# Design review: a minibinder for ALG13

The target is the metazoan UDP-N-acetylglucosamine transferase subunit ALG13.

Target sequence: MGKNVFVTVGTTSFDELISCVCSDRCTSILRELGYNRMILQIGRGTVEPELYSTPNFSIEVFRYKDSLLQDIRNADLVISHAGAGCCLETLEEKKHLIVVINEKLMSNHQLELAKQLHQDGHLYYSTCSTLGNTLKSMDSSSLKVFPPGQPEKFSEFLDKAVGFT

Starting binder sequence: SDEMREVFEEFRRLFRELVEAIKEGDREKIEEAYRRIKDFLKEVKEKVKKNPEFEELYDGMQIVVYIILKKAGVEDLAEEFLEFVLNQ

Computed backbone of the complex, before any changes:
Amino acid sequence: MGKNVFVTVGTTSFDELISCVCSDRCTSILRELGYNRMILQIGRGTVEPELYSTPNFSIEVFRYKDSLLQDIRNADLVISHAGAGCCLETLEEKKHLIVVINEKLMSNHQLELAKQLHQDGHLYYSTCSTLGNTLKSMDSSSLKVFPPGQPEKFSEFLDKAVGFT
Amino acid sequence: SDEMREVFEEFRRLFRELVEAIKEGDREKIEEAYRRIKDFLKEVKEKVKKNPEFEELYDGMQIVVYIILKKAGVEDLAEEFLEFVLNQ
């Protein structure tokens, strides 16, 4: 039984991400990793991928739903734009999450914060250009959702997160 | 932009207040800092409506607040914050 990936841009548009995940490169990597089904929420985007199915991989597309909870629960991996709603739901459901950001629009402060969250094992982050590499290097067994309290490390994390140094 | 920098700097100030309250373990201070962050996020949402460039900053701030509340074990505020985010 193959694995499911849920890709979402919420109700917004992120045509570059849609094109990226549907590319031959990304779909080939996903198949090599054992995924055989992609559910893709394109929101108000203008790129509508062709529904295509090979014997080992299928893409299903939708724009809007009242709730994404079932799609998140059914997924073995969620690839999301940097929308807080989906990201938080995915983390609450303890699913593996890759957040894809538009690095042309991010400030150095936003990039630093994203790097810190990744280093603490809460999520992976990527851009469209690095997504294939992120998929290949991902070690799902090392991803920490919310580790047990470690007061010294928690204090250190908080200081880094707000840039108190 | 100057406006985006100002928004980020104000968030850092408010977030620092939350972090310090968490370190002190002072529930009343935690609730006050959390409320101020929510009020600020409502203001930023209005900026997002006018300029979508703010959306990634806005989402990042929400993600960071949620994660800090979860790591601090303030589960009731984390759950409330999740609902706040989803209802926006």
């Amino acid at each position: 039984m193959g694995k499911n990936v849920f890709v979402t841009v919420g109700t917004t548009s992120f045509d570059e991400l849609i094109s990226c995940v549907c590319s031959d490169r990304c779909t080939s990597i996903l198949r090599e990793l054992g995924y055989n089904r992609m559910i893709l929420q394109i929101g108000r985007g203008t790129v509508e991928p062709e529904l295509y199915s090979t014997p080992n991989f299928s893409i299903e597309v939708f724009r809007y739903k009242d709730s994404l909870l079932q799609d998140i629960r059914n997924a073995d991996l969620v690839i999301s734009h940097a929308g807080a709603g989906c990201c938080l739901e995915t983390l609450e459901e303890k699913k593996h999450l890759i957040v894809v950001i538009n690095e042309k629009l991010m400030s150095n402060h936003q990039l630093e914060l994203a790097k810190q969250l990744h280093q603490d094992g809460h999520l992976y982050y990527s851009t469209c250009s690095t997504l294939g590499n992120t998929l290949k290097s991902m070690d799902s067994s090392s991803l920490k959702v919310f580790p047990p309290g470690q007061p010294e490390k928690f204090s250190e994390f908080l200081d880094k997160a707000v840039g108190f140094t | 932009s100057d406006e985006m920098r100002e928004v980020f700097e104000e968030f850092r100030r408010l977030f620092r207040e939350l972090v310090e309250a968490i370190k002190e373990g002072d529930r009343e201070k935690i609730e006050e800092a959390y409320r101020r962050i929510k009020d600020f996020l409502k203001e930023v949402k209005e900026k997002v409506k006018k300029n979508p460039e703010f959306e990634e900053l806005y989402d990042g701030m929400q993600i960071v607040v949620y994660i800090i509340l979860k790591k601090a074990g303030v589960e009731d505020l984390a759950e409330e914050f999740l609902e706040f985010v989803l209802n926006q």

All structures and binding effects described here are computed predictions, and none comes from a measurement.

## 1. K23L and D59N

Binder Lys23, in helix 1, has no lasting contact with the target. Asp59, in helix 3, lies against target Ala82, Gly83 and Ala84 and hydrogen-bonds to the Ala84 backbone.

Given K23L and D59N, the binder will likely bind the target worse, and the starting design stays. The variant has no reliable modeled placement. Asparagine keeps the size of aspartate but drops its charge, which may weaken the backbone hydrogen bond, although K23L could also contribute.

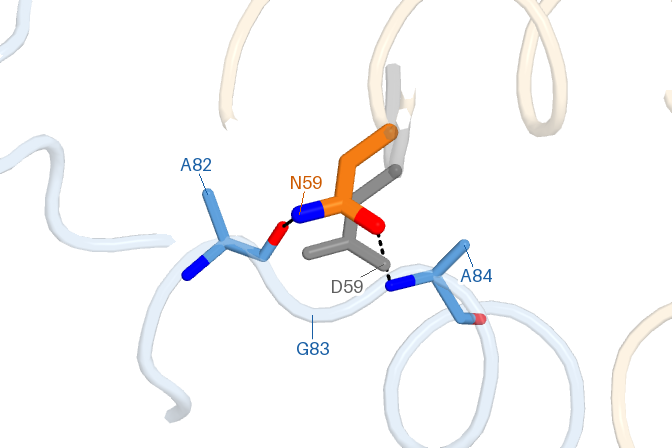
D59N near target Ala82, Gly83 and Ala84, with the old side chain in gray, the new one in orange and target residues in blue. These views use one predicted model apiece and draw its polar contacts as dashes; the discussion ignores those that don't recur across predictions.

## 2. D59E and I63T

This variant changes Asp59 together with binder Ile63, which sits one turn along helix 3 against target Ala84, Cys87 and Leu88.

The resulting complex is likely far looser than with the best design so far, and both substitutions are dropped. Again the binder cannot be placed with confidence. Glutamate may carry the charge too far for the backbone bond, while threonine offers a smaller, more polar surface to a hydrophobic patch.

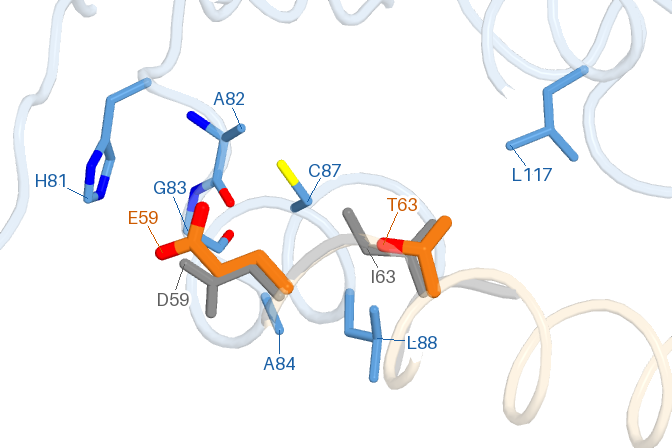
I63T and D59E, laid onto the earlier design's pose, with target Ala82, Gly83, Ala84, Cys87 and Leu88.

## 3. F8Y and K23P

Binder Phe8, in helix 1, only grazes target His109, and Lys23 makes no stable contact.

Together, F8Y and K23P weaken predicted affinity, and neither is kept. Tyr8 meets target Phe164, Pro23 remains unengaged, and binder Ile67 loses target His122. The added hydroxyl may favor a different seating of helix 1, or proline, which lacks a backbone NH, may disturb that helix.

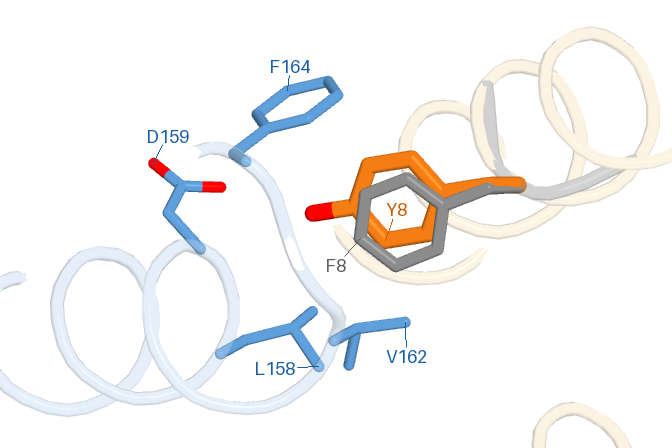
F8Y, with the old binder laid onto the new pose, near target Leu158, Asp159, Val162 and Phe164.

## 4. K23M and L86K

The uncontacted binder Lys23 changes alongside Leu86, which rests on target Gly85 and Glu89 from helix 4.

Once K23M and L86K are made, the predicted interaction is severely undermined, so the starting design stands. No dependable pose emerges. Lysine might seem a natural partner for Glu89, but leucine's nonpolar cover over Gly85 may matter more than a possible charge pair. The effect of K23M is not separated out.

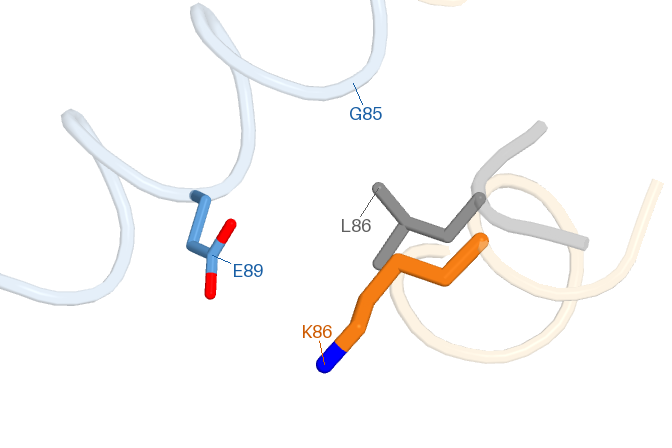
L86K beside target Gly85 and Glu89.

## 5. K23S and Y66I

Binder Tyr66, in helix 3, leans on target Leu88 and hydrogen-bonds to Glu92. Lys23 is again the other site.

Once K23S and Y66I are introduced, the modeled interaction weakens sharply, and the variant is set aside. Its position on the target is uncertain. Isoleucine has neither the reach nor the hydroxyl of tyrosine, a plausible cause, though serine at 23 may share the blame.

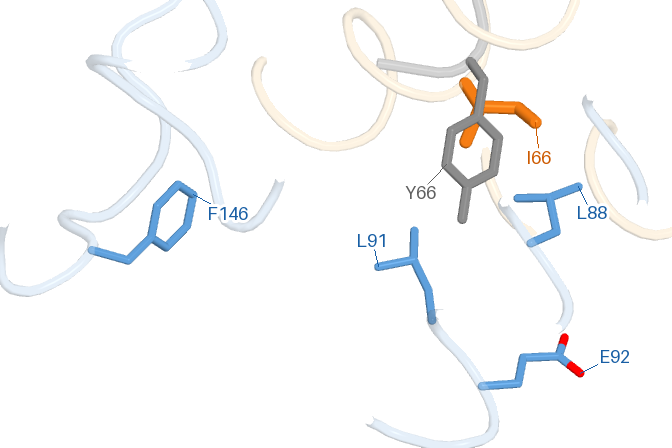
Y66I with target Leu88, Leu91, Glu92 and Phe146.

## 6. I22K and V64W

Binder Ile22, in helix 1, has no persistent target contact, while Val64, in helix 3, touches target Leu113.

The modeled complex suggests that I22K with V64W leaves binding about the same, and neither is adopted. Lys22 forms a salt bridge with target Glu152, and Trp64 reaches Leu117 and Phe154. However, binder Ile67 loses target His122 and Phe146, and binder Leu86 loses Glu89. Like charges also approach, binder Lys70 near target Lys94 and binder Glu75 near target Glu92. Gains and losses plausibly cancel.

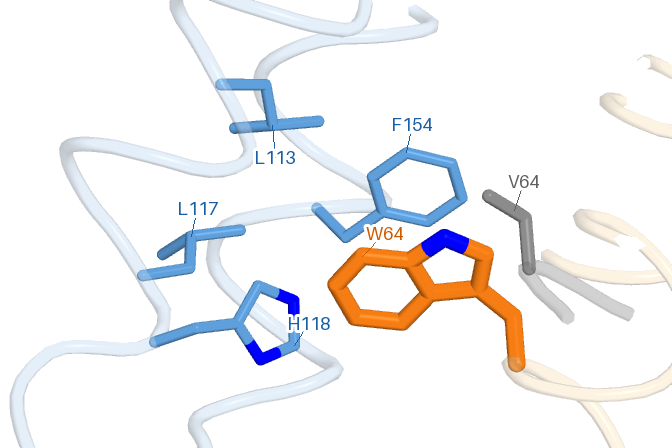
V64W among target Leu113, Leu117, His118 and Phe154.

## 7. Y66W and K71P

Binder Tyr66 contacts target Leu88 and Glu92, and Lys71, in the loop after helix 3, touches target His122.

With Y66W and K71P, the binder will likely bind the target better, and this becomes the best design so far. Trp66 gives up the hydrogen bond but spans target Leu88, Leu91, Glu92 and Phe146, while Pro71 meets Pro148. Elsewhere, binder Phe11, Lys23 and Ile67 pick up target Leu158, Glu152 and Phe154, respectively. The broad indole probably covers this largely hydrophobic patch more fully, and proline may steady the loop. Neither can be credited alone.

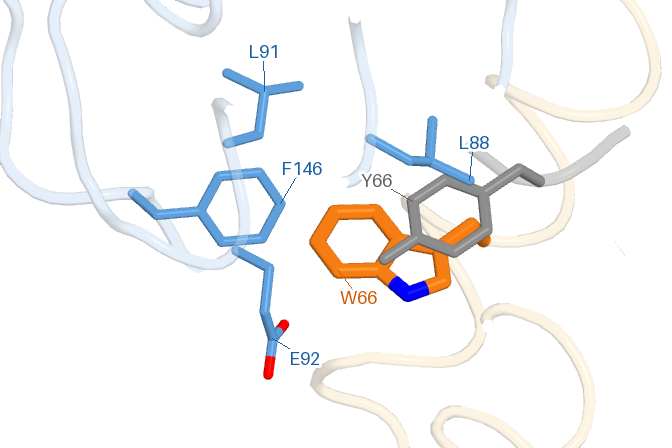
Y66W with target Leu88, Leu91, Glu92 and Phe146.

## 8. V64F and W66F

Binder Val64 now touches target Leu113 and Phe154, and Trp66 covers Leu88, Leu91, Glu92 and Phe146.

The complex bearing V64F and W66F is likely looser than with the best design so far, so Val64 and Trp66 remain. Phe64 adds target Gln116, Leu117 and Phe157, but Phe66 loses Leu91 and Phe146. In helix 1, binder Glu9 and Arg12 lose target Val162, and Lys23 loses Glu152. The smaller ring at 66 may cover too little, and the ring at 64 may displace helix 1.

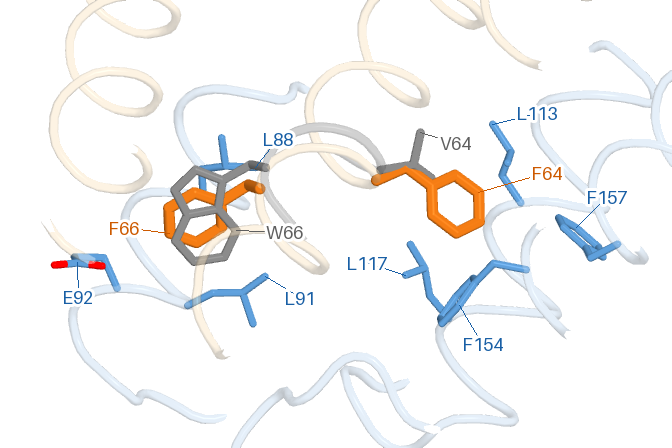
V64F and W66F with target Leu88, Leu91, Glu92, Leu113, Leu117, Phe154 and Phe157.

## 9. R12V and G60L

Binder Arg12, in helix 1, lies along target Leu158, Asp159 and Val162 and forms a salt bridge with Asp159. Gly60, in helix 3, makes only glancing contact with target Gln110 and Leu113.

R12V with G60L improves predicted affinity, and both are carried forward. Val12 contacts target Leu158, Val162 and Phe164, and Leu60 settles against Gln110 and Leu113. Binder Glu9 and Arg13 also reach Phe164, and Glu56 trades target Leu105 for Ala82, while binder Phe8 and Phe11 lose target Ala161 and Leu158, respectively. Better nonpolar fit seems to outweigh the lost salt bridge. Leucine also fills space that glycine leaves empty and generally favors a helix more.

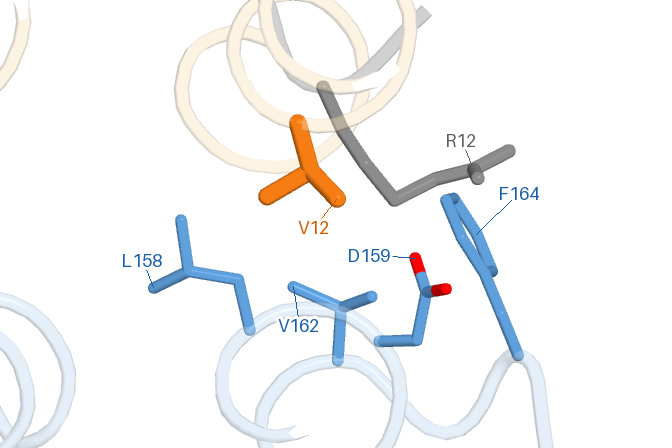
R12V with target Leu158, Asp159, Val162 and Phe164.

## 10. E56Q and I67L

In helix 3, binder Glu56 touches target Ala82, Ile101, Asn102 and Gln110 and hydrogen-bonds to the Asn102 backbone. Ile67 contacts target Leu91 and His122.

Once E56Q and I67L are made, the predicted interaction is essentially preserved, and the best design so far is unchanged. Gln56 keeps the backbone bond and adds a hydrogen bond to Gln110, but leaves Ala82. Leu67 holds His122 without Leu91. This suggests that position 56 can do its job without a charge.

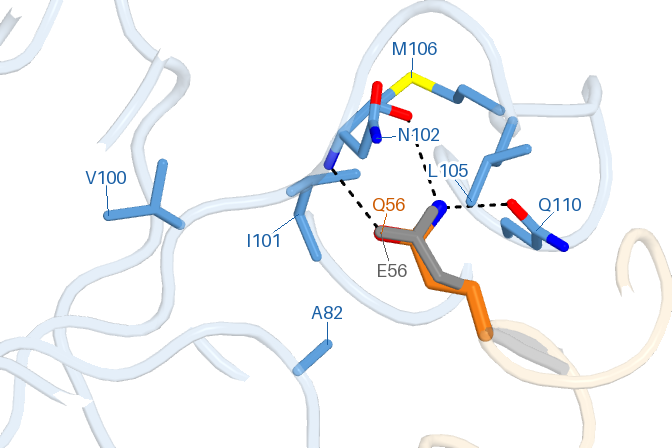
E56Q with target Ala82, Ile101, Asn102 and Gln110 and their neighbors.

## 11. F8M and V64Y

Binder Phe8 now sits among target His109, Leu113, Leu158 and Val162, and Val64 touches Leu117 and Phe154.

Once F8M and V64Y are introduced, the modeled interaction weakens, and neither is retained. Met8 keeps only Leu113 and Val162. Tyr64 adds contact with Leu113 and a hydrogen bond to its backbone, but binder Glu9, Phe15 and Glu56 lose target Val162, Ser155 and Ile101, respectively. Flexible methionine may bridge the target's helices less well than phenylalanine, and the ring at 64 may shift the binder.

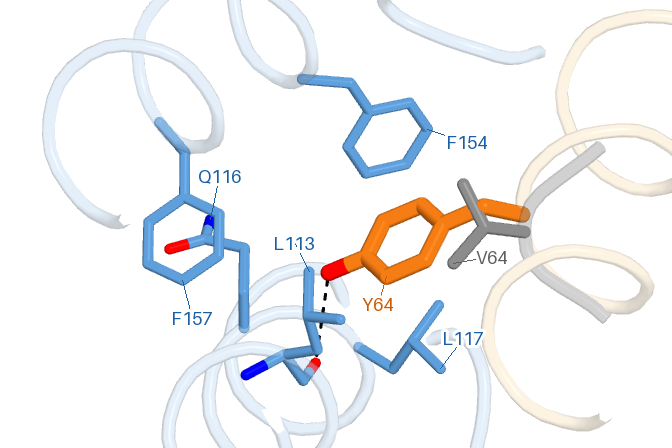
V64Y with target Leu113, Gln116, Leu117, Phe154 and Phe157.

## 12. E9L and L82K

Binder Glu9, in helix 1, lies against target Val162 and Phe164. Leu82, in helix 4, touches target Leu88 and Glu92.

The modeled complex suggests that E9L with L82K tightens binding, making this the best design so far. Leu9 keeps the same neighbors and probably suits these hydrophobic residues better than a carboxylate does. Lys82 gives up Leu88 but forms a salt bridge with Glu92, which may offset the new approach of binder Glu79 to that same acid. Either substitution could drive the gain.

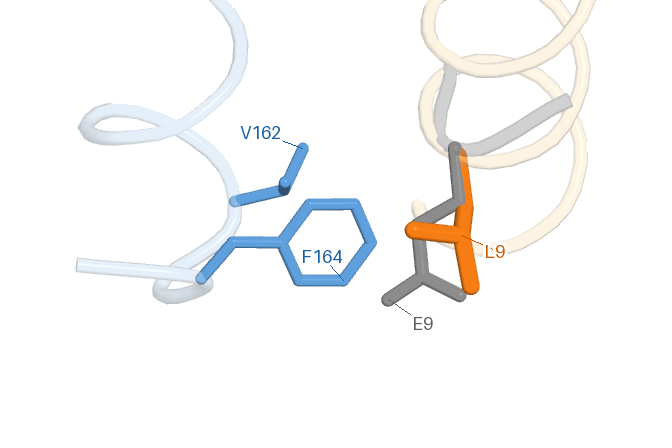
E9L against target Val162 and Phe164.

## 13. K23M and V64F

Binder Lys23 now just brushes target Glu152, and Val64 contacts Leu117 and Phe154.

Given K23M and V64F, the binder will likely bind the target worse, and both are discarded. Met23 meets target Pro151 and Glu152, Phe64 adds Leu113, Gln116 and Phe157, and binder Ile67 and Ile68 gain Phe154. Meanwhile, binder Arg5 loses its hydrogen bond to the target Val162 backbone, Phe8 loses Val162, and Leu9 loses Phe164. As in variants 8 and 11, a ring at 64 coincides with losses along helix 1, hinting that local gains cost fit elsewhere.

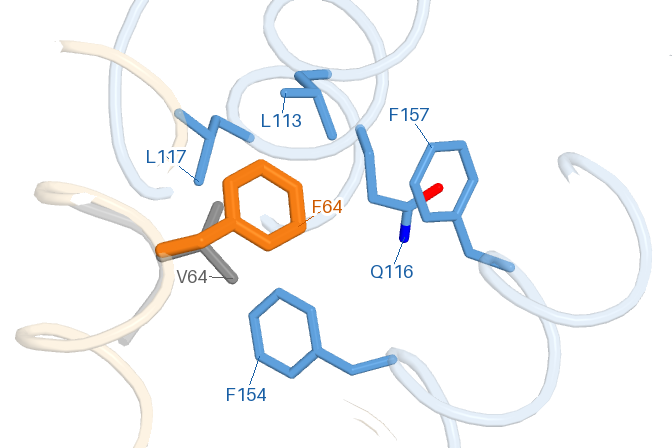
V64F with target Leu113, Gln116, Leu117, Phe154 and Phe157.

## 14. F15A and E53D

Binder Phe15, in helix 1, rests on target Phe154, Ser155 and Leu158. Glu53, in helix 3, is at the margin of target Gln110.

The complex bearing F15A and E53D is likely about as tight as with the best design so far, which stays. Ala15 keeps only Leu158, and Asp53 skims Leu105 and Gln110. Binder Val12 gains target Ala161, Arg16 gains Leu158, and Glu56 hydrogen-bonds to Gln110, while Arg5, Phe8 and Leu9 suffer the same losses as in variant 13. Resettling may compensate for the missing ring, but those shared losses evidently cannot explain an outcome by themselves.

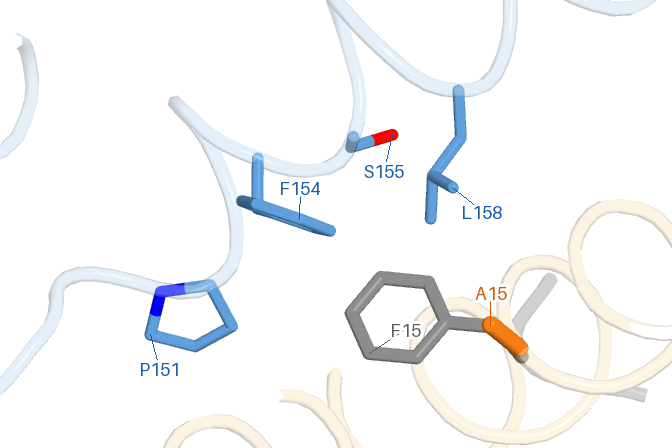
F15A with target Pro151, Phe154, Ser155 and Leu158.

## 15. M4E and W66F

Binder Met4, in helix 1, touches target Ser107, and Trp66 contacts Leu88, Glu92 and Phe146.

M4E with W66F weakens predicted affinity, and neither is carried forward. Glu4 hydrogen-bonds to Ser107 and touches His109, while Phe66 keeps Leu88 and Phe146 but loses Glu92. Reduced coverage at 66 would fit variant 8 as well, although the new charge at 4 may also carry a cost.

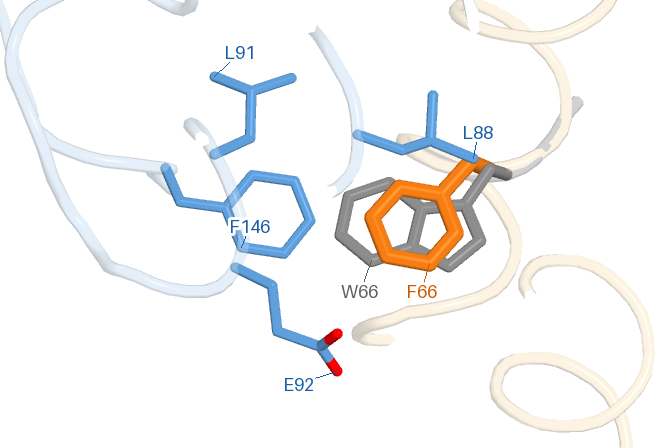
W66F with target Leu88, Leu91, Glu92 and Phe146.

## The final design and what ALG13 wants

The best design overall is variant 12, which carries E9L, R12V, G60L, Y66W, K71P and L82K. It is predicted to bind far better than the start, with a confidently modeled interface.

Final binder sequence: SDEMREVFLEFVRLFRELVEAIKEGDREKIEEAYRRIKDFLKEVKEKVKKNPEFEELYDLMQIVVWIILKPAGVEDLAEEFKEFVLNQ

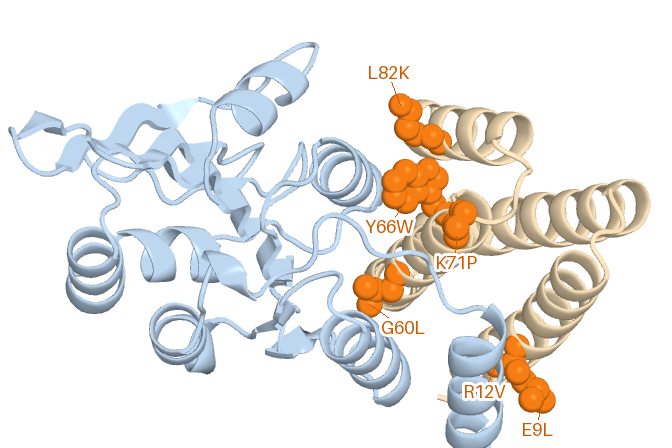
The final complex, with the target in pale blue, the binder in pale orange and side chains that differ from the start as orange spheres.

The predictions favor a mostly hydrophobic face with a few polar anchors, though paired substitutions leave each individual preference an inference. On binder helix 1, they favor Phe8 between target Leu113 and Leu158, and aliphatic residues at 9 and 12 against target Val162 and Phe164. On helix 3, they favor Leu60 against target Gln110 and Leu113, Ile63 against Ala84, Cys87 and Leu88, and tryptophan at 66 across Leu88, Glu92 and Phe146. Leu86 on helix 4 covers target Gly85. Positions 15 and 67 appear more forgiving.

The favored polar anchors are binder Asp59 at the target Ala84 backbone, glutamate or glutamine at 56 for the target Asn102 backbone, and binder Lys70 and Lys82 beside target Glu92.

The predictions argue against changing Asp59 or Phe8, a small polar residue at 63, lysine at 86, and isoleucine or phenylalanine at 66. Valine suffices at 64, where no variant with an aromatic ring improves despite the wider contact. Every variant that replaces Lys23 also fares worse, so keeping it is prudent, even though its sparse contacts do not explain that pattern.